# Side-chain changes in a nanobody against a DUF3293 protein

The target was a DUF3293 domain-containing protein from Francisellaceae.

Target sequence: MNKVQSQMCDLYFNTLFEVPVKPNKYPTQFAIITAYNPMNKSLSESENISRNKILEKELKQKYDWIYQINGFDKDTKHKENGFMFNAESLDEACNLGEKYSQDAIYFVIDSILYVSKCSKDLREFIKVGGFLARIC

Starting nanobody, numbered sequentially along the chain: QLQLVESGGGLVQAGGSMRLSCAASGSISGYINGWHRQAPGKQRELVAAILNSIIFYDDSVKGRFTISRDNTKNTVYLQMNSLKVEDTAVYYCARQALGREDHPNYWGQGTQVTVSS

Computed backbone of the complex, before any changes:
């Protein structure tokens, strides 16, 4: 077990997703990011919405494939609204995650879901499973 | 430590205008500055937010409200035009950090806006 895997929270491997508006086609790779609950600290709903609306506007300035995707833990049903978008690299996605104080982000390549810590020294694709198998 | 003080609220007739101010005791630059509102019996909802050049408006106020700020005065504004009875609420300003958790979010005490028909 490498250092990054030993630091990865088990909860990232239990996450399910819902996609309110399904895209016609998925790119070969994309990232999933939320601005909810920075540093895993619970904020009020209006505070989290404020952060997500700013993130959405920032994403729309750079990317042309952006969709809402909501993550939730199947055991606790804790839900965090987020966005999937056609990120060009893991570093690009992790830089954005760090900007919004996120511990980790998801990245999808050829329908395989990965998770990565955002911290520069801890970035690597850690396989979670099939992406479509986690869509509810 | 940081104090946010809203002002400019009051009673106004529908169709009227009002400008809210949020004076901060410290820097607002580089933070999300937002206006939220809470009507009686409802949850607090986001109205508008600004981070540098990025601006968001809720659909219910788009085209009628304008958020702005003056970094030299550490003040955030909400210009409210074409007011409707449905805009009646307590309006709160907020300063939210994007960054590390040791930069807490701050809220003002709120200012009442009442729109009469």
């Amino acid at each position: 077990m490498n250092k990054v895997q030993s630091q990865m929270c088990d909860l990232y491997f239990n996450t399910l997703f819902e996609v309110p508006v399904k895209p016609n086609k998925y790119p070969t790779q994309f990232a999933i990011i939320t601005a909810y609950n920075p540093m895993n600290k619970s904020l009020s709903e209006s505070e989290n919405i404020s952060r997500n609306k700013i993130l959405e506007k920032e994403l729309k300035q750079k990317y042309d494939w952006i969709y809402q995707i909501n993550g939730f833990d199947k055991d606790t049903k804790h839900k965090e609204n987020g966005f999937m978008f056609n990120a060009e690299s893991l570093d690009e996605a992790c830089n954005l995650g760090e900007k919004y104080s996120q511990d980790a982000i998801y990245f999808v390549i050829d329908s395989i879901l990965y998770v990565s810590k955002c911290s520069k020294d801890l970035r690597e694709f850690i396989k979670v499973g099939g992406f479509l198998a986690r869509i509810c | 430590q940081l104090q946010l003080v809203e002002s400019g609220g009051g009673l106004v007739q529908a169709g009227g205008s009002m400008r809210l101010s949020c004076a901060a005791s410290g820097s607002i630059s580089g933070y999300i500055n937002g206006w939220h509102r809470q009507a009686p019996g409802k949850q607090r909802e986001l109205v508008a937010a600004i981070l540098n050049s990025i601006i968001f408006y809720d659909d219910s106020v788009k085209g009628r409200f304008t958020i702005s700020r003056d970094n030299t005065k550490n003040t955030v504004y909400l210009q409210m035009n074409s007011l409707k009875v449905e805009d009646t609420a307590v309006y709160y300003c907020a300063r939210q950090a994007l960054g590390r958790e040791d930069h807490p979010n701050y809220w003002g005490q709120g200012t009442q806006v009442t729109v009469s028909s």

All structures and binding effects described here were predicted by computation, and none was measured.

## CDR2 and the helix carrying target K53 and I54

The first mutant combined I54→V and F56→Y in CDR2 and was predicted to be tolerated, leaving the starting design as the current lead. Binder I54 had rested against target I54, K57 and E58, and the shorter valine kept the first two. Tyrosine lay against target K53 much as phenylalanine had.

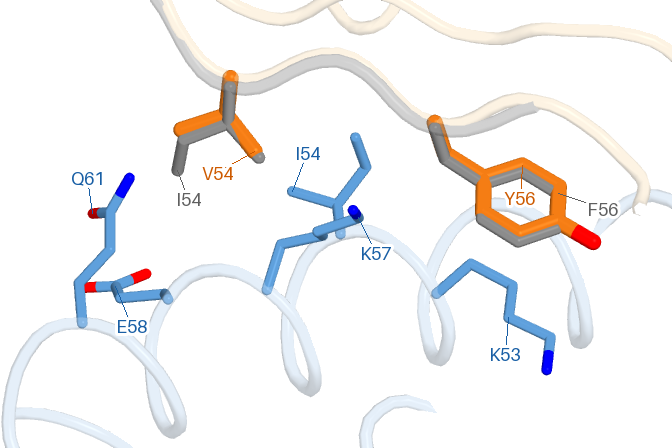
I54→V and F56→Y near target K53, I54, K57 and E58, with old side chains gray, new ones orange and target residues blue. The close-ups each come from a single predicted structure, whose polar contacts are dashed; the text follows the consensus of the predictions, so the two can differ.

At the same positions, I54→F with F56→L was predicted to impair binding severely. No reliable bound arrangement emerged, so the new contacts were unknown. A ring at 54 may have crowded the helix, or leucine may have covered target K53 less well than phenylalanine.

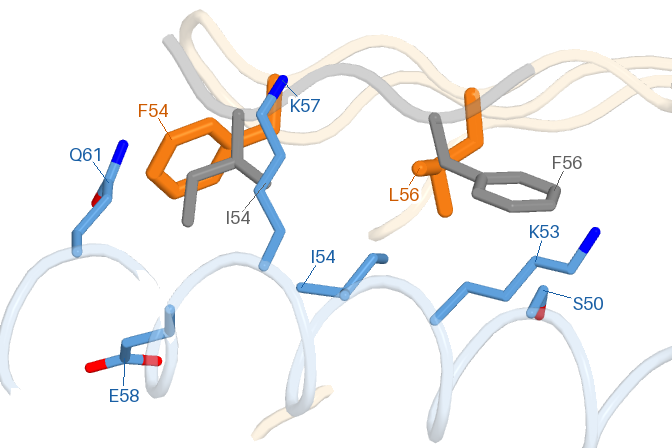
I54→F and F56→L beside target K53, I54, K57 and E58.

## The three loops around target R51 and I54

Pairing I32→V in CDR1 with Q96→L in CDR3 was predicted to be very damaging. Binder I32 had touched target R51 and I54, while Q96 had hydrogen-bonded to target S50 and the backbone of E47. Valine is shorter and a leucine side chain cannot form such bonds, but the complex was too uncertain to show whether either difference mattered.

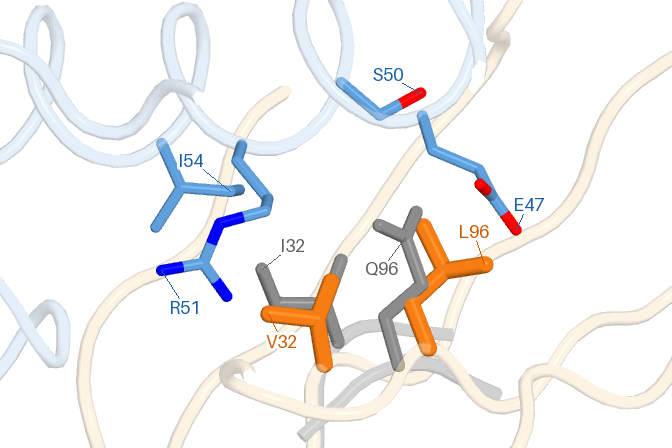
Q96→L and I32→V with target E47, S50, R51 and I54.

A mutant carrying I32→V, A49→I, I54→T and F56→V was predicted to impair binding greatly. The first three original residues had all met target I54, and F56 had met target K53. Shrinking three side chains while enlarging another plausibly spoiled this hydrophobic fit, though the nanobody could not be placed with confidence.

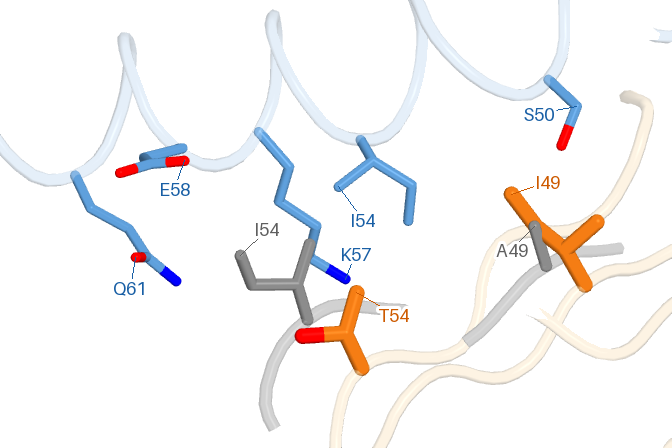
I54→T and A49→I near target S50, I54, K57 and E58.

F56→L together with R100→K in CDR3 was predicted to be strongly damaging, with no dependable model of the complex. Binder R100 had only grazed target M39 and S101, and lysine preserved its charge. Losing the ring against target K53 therefore seemed the likelier cause, although F56→L was never tried alone.

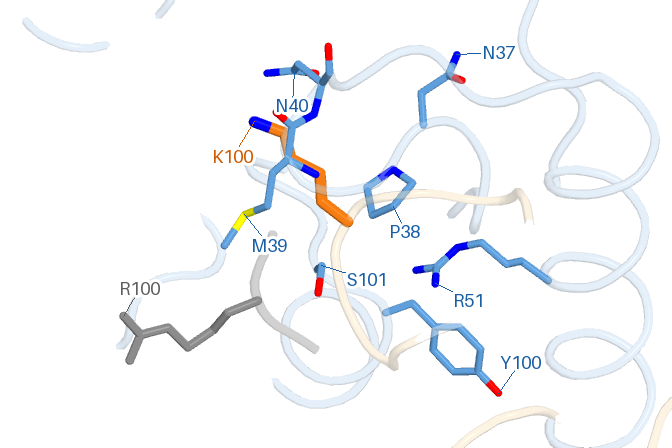
R100→K, laid onto the earlier design's pose, near target P38, M39 and S101.

The single CDR2 change L51→H was predicted to improve binding, and this mutant became the current lead. Histidine sat against target I54 as leucine had, while binder A49 lost touch with that residue. These contacts did not explain the gain.

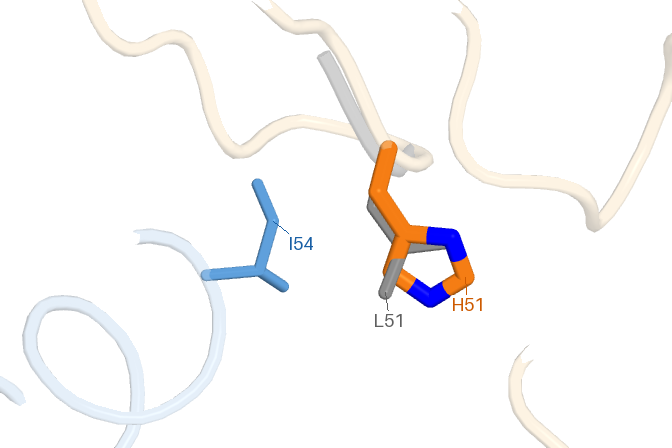
L51→H next to target I54.

On this new background, I32→V, Q96→D, R100→V and N105→D were together predicted to impair binding sharply. The nanobody sat differently, with V32 against target S50, K53 and I54, and D96 in a salt bridge with target K57. In the current lead, binder R100 had paired with target E98 and N105 had hydrogen-bonded to target E47, but neither replacement held a steady contact. Two new carboxylates near the acidic E47 may have encouraged the shift.

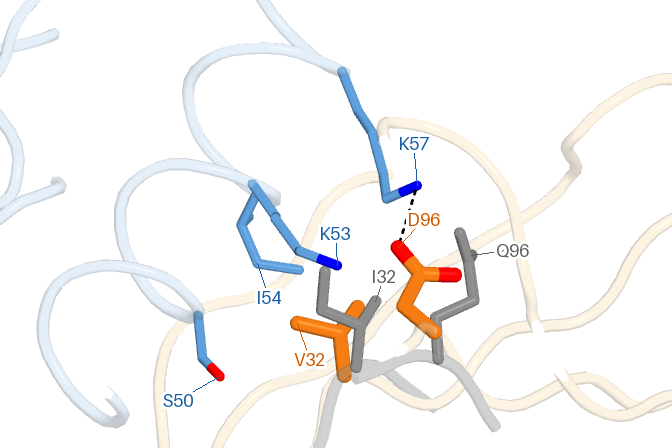
I32→V and Q96→D, with the old binder laid onto the new pose, near target S50, K53, I54 and K57.

## CDR3 and target residues E98 to S101

L98→W alone was predicted to be highly damaging. Binder L98 had nestled against target K99 and Y100 while its backbone hydrogen-bonded to target S101. The mutant had no convincing placement, suggesting that the bulky indole did not fit the space leucine occupied.

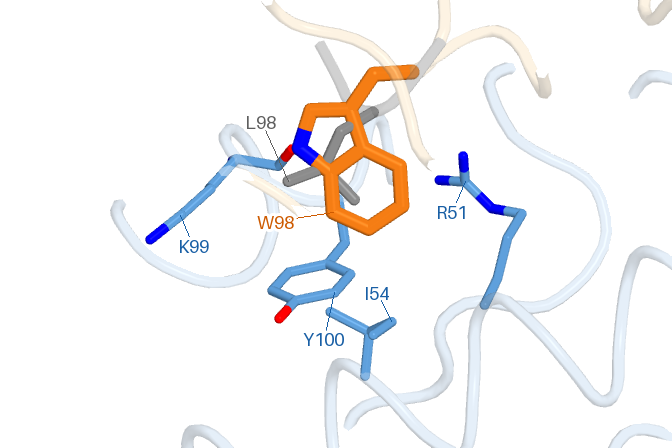
L98→W among target R51, I54, K99 and Y100.

For R100→P, the prediction was a large impairment of binding. The salt bridge to target E98 disappeared, and proline merely brushed target S101. With the rest of the loop unchanged, there was probably nothing to make up for the lost charge pair.

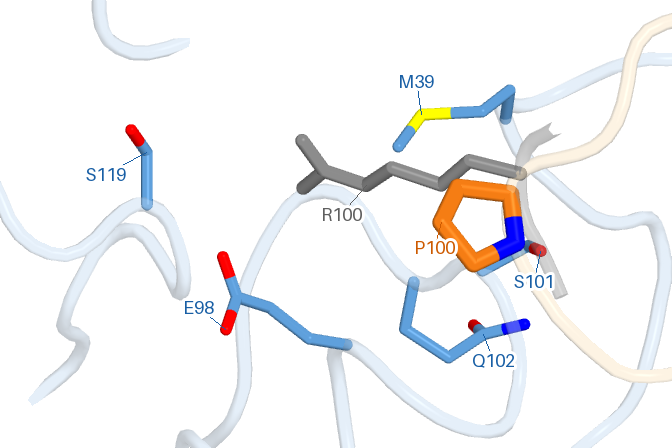
R100→P near target M39, E98 and S101.

Q96→H combined with L98→M was predicted to impair binding severely. The old residues had engaged separate patches, Q96 at target E47 and S50, and L98 at target K99 to S101. A rigid imidazole may have suited the first patch poorly, but no trustworthy structure was available to check this.

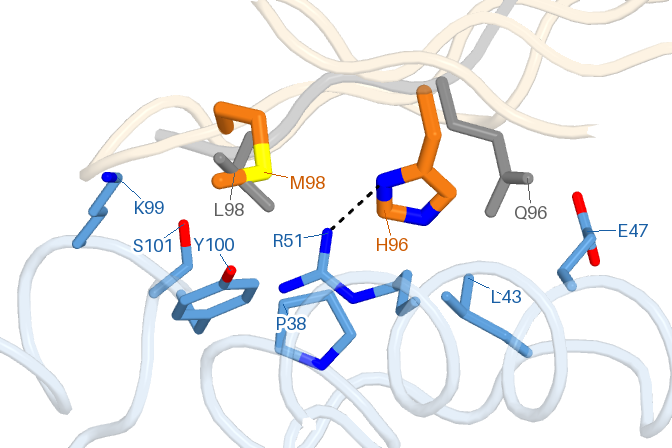
Q96→H and L98→M with target E47, R51, K99, Y100 and S101.

The combination of F56→Y, Q96→I, G99→K and R100→P was predicted to be advantageous, and all four changes joined H51 in the current lead. I96 traded glutamine's hydrogen bonds for packing against target E47 and R51, whose side chains offer nonpolar carbon beneath their charged tips. Y56 reached target K57 as well as K53. Binder K99 lost glycine's backbone bond to target S101, and P100 settled against S101 with no salt bridge to E98.

Elsewhere, binder H36 moved its hydrogen bond from target S46 to S50, A49 regained target I54, and W107 gained target S46. The broader packing may have outweighed the lost polar contacts, though no single change could take the credit. A proline predicted to be damaging alone was thus accommodated in different company.

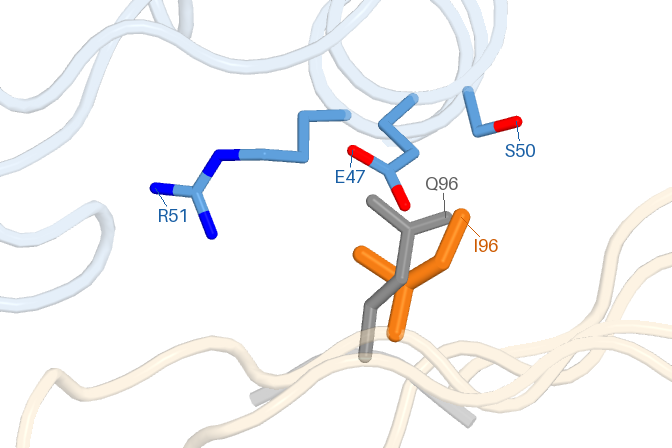
Q96→I beside target E47, S50 and R51.

## The target loop at P38 and the adjoining helix

H103→Y in CDR3 was predicted to leave binding about the same and was not kept. Histidine had skimmed target P38 and L43, whereas tyrosine lay against both and against K41. Binder P100 also gained target M39. Extra contact along this loop brought no evident advantage.

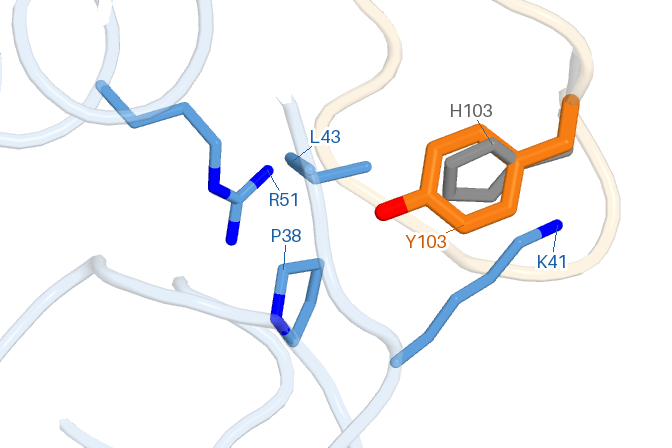
H103→Y near target P38, K41 and L43.

H51→L with A97→S was predicted to improve binding, and both changes were carried forward. The restored leucine still met target I54, and S97 kept alanine's backbone hydrogen bond to target R51. Nearby, binder K99 gained a hydrogen bond to the backbone of target E98, and P100 moved from target S101 to P38. A subtle reseating of CDR3 may have helped. Since opposite changes at 51 had each accompanied a gain, neither residue was established as generally preferable.

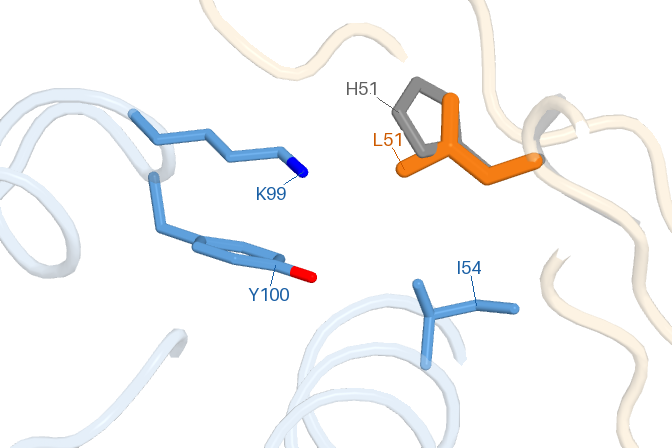
H51→L with target I54, K99 and Y100.

## The base of CDR3 and target E47

N105→Y was predicted to be very damaging. Tyrosine touched target E47 as asparagine had, but binder I96 lost that residue, and framework residues H36 and L46 lost their packing with target S46 and I49, respectively. New contacts linked binder L46 to target S50 and P104 to target L43. The larger ring may have nudged the framework out of its seat on the helix.

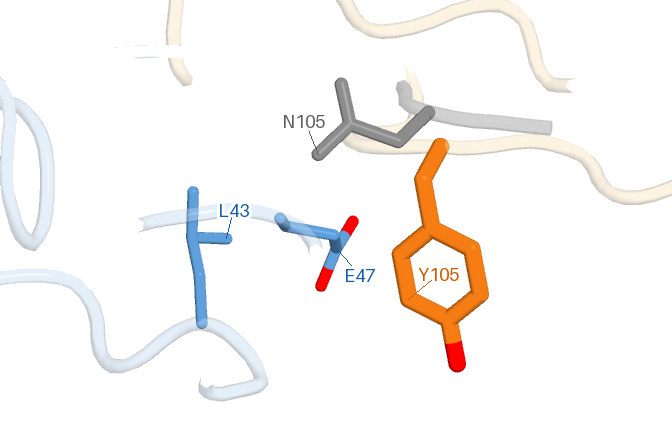
N105→Y beside target L43 and E47.

Changing S97→G and N105→D together was predicted to impair binding greatly. Glycine retained the backbone bond to target R51, but aspartate put a negative charge beside target E47, a likely source of repulsion. The same framework packing with target S46 and I49 was lost, and binder L98 slipped off target K99. Glycine's flexibility could also have contributed.

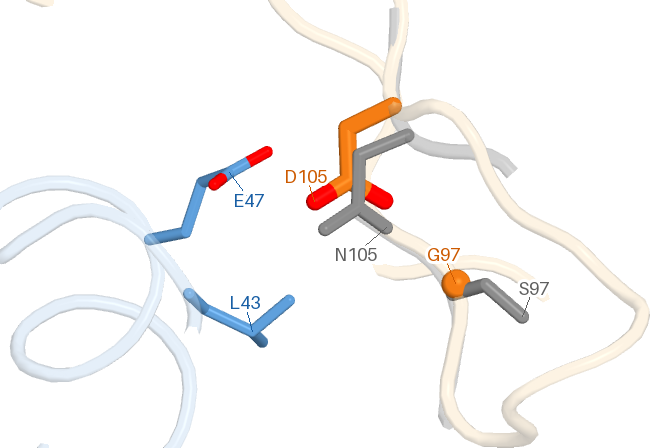
N105→D and S97→G near target L43 and E47.

The mutant with S53→G, S97→D, E101→M and N105→P was predicted to be strongly damaging. Binder positions 53 and 101 stayed at the fringe, D97 kept the backbone bond to target R51, and P105 still met target E47. The losses lay in the framework, where H36 let go of target S46 and S50, and L46 of target I49. An altered loop shape might have displaced them, but the responsible change was not isolated.

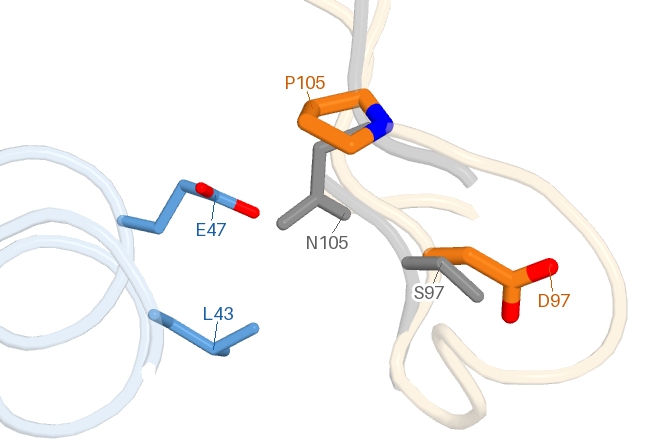
N105→P and S97→D with target L43 and E47.

## Packing at target K53, K57 and Y100

Y56→Q was predicted to be tolerated, without displacing the current lead. Glutamine preserved the packing with target K53 and K57 and added a hydrogen bond to the K53 backbone. Binder R44 gained bonds to target S44 and S46, and H36 switched its bond from S50 to S46, while N105 lost target E47 and W107 lost target S46. In this background, an aromatic ring at 56 appeared dispensable.

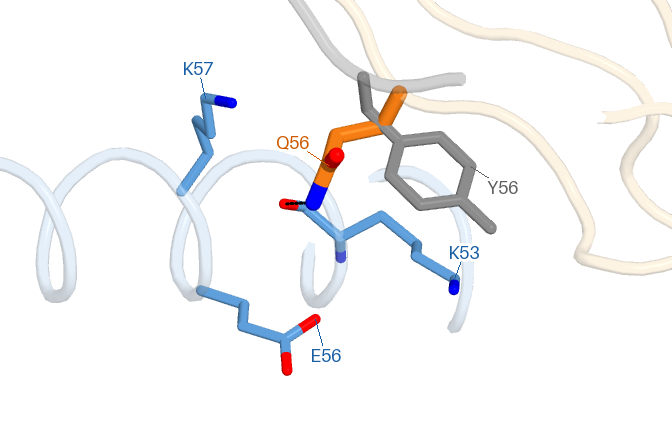
Y56→Q beside target K53, E56 and K57.

I54→V with L98→M was predicted to be about neutral for binding and was not adopted. Valine again gave up target E58. Methionine, flexible and close to leucine in size, retained target K99, Y100 and S101, although the backbone bond to target R51 and the bond from binder K99 to target E98 were lost. This tolerance hinted that Q96→H had been the problem in the earlier pairing with L98→M, though the backgrounds differed.

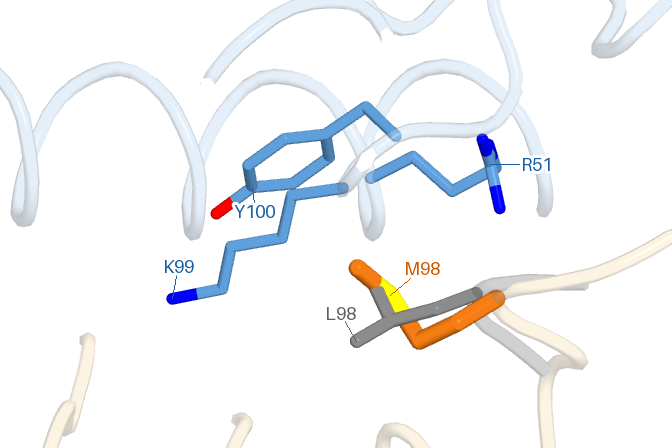
L98→M among target R51, K99 and Y100.

## The whole interface

The best design overall was the mutant that introduced H51→L and A97→S. It differed from the start by F56→Y, Q96→I, A97→S, G99→K and R100→P, and was predicted to bind far better, with a confidently modelled interface.

Final sequence: QLQLVESGGGLVQAGGSMRLSCAASGSISGYINGWHRQAPGKQRELVAAILNSIIYYDDSVKGRFTISRDNTKNTVYLQMNSLKVEDTAVYYCARISLKPEDHPNYWGQGTQVTVSS

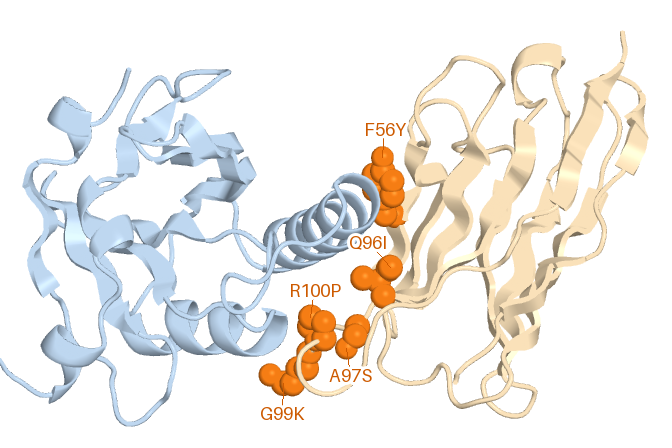
The whole final complex, with the target pale blue, the binder pale orange and the side chains that differ from the start as orange spheres.

The predictions favored a compact nonpolar surface around target I54, supplied by binder I32, A49, L51 and I54, with histidine also acceptable at 51 and valine at 54. Phenylalanine, tyrosine or glutamine served at 56 against target K53. Further along the helix, they favored keeping binder H36, L46 and W107 seated on target S46 to K53, with I96 and the small, neutral N105 beside target E47. CDR3 did best with backbone hydrogen bonds to target R51 and S101 and a medium-sized hydrophobic residue at 98, leucine or methionine, against target K99 and Y100.

The predictions most directly disfavored tryptophan at 98, tyrosine at 105 and proline introduced alone at 100. Less certainly, because the evidence came from combined changes, they argued against acidic residues near target E47, valine at 32, leucine or histidine at 96, leucine or valine at 56, and a bulky ring at binder position 54.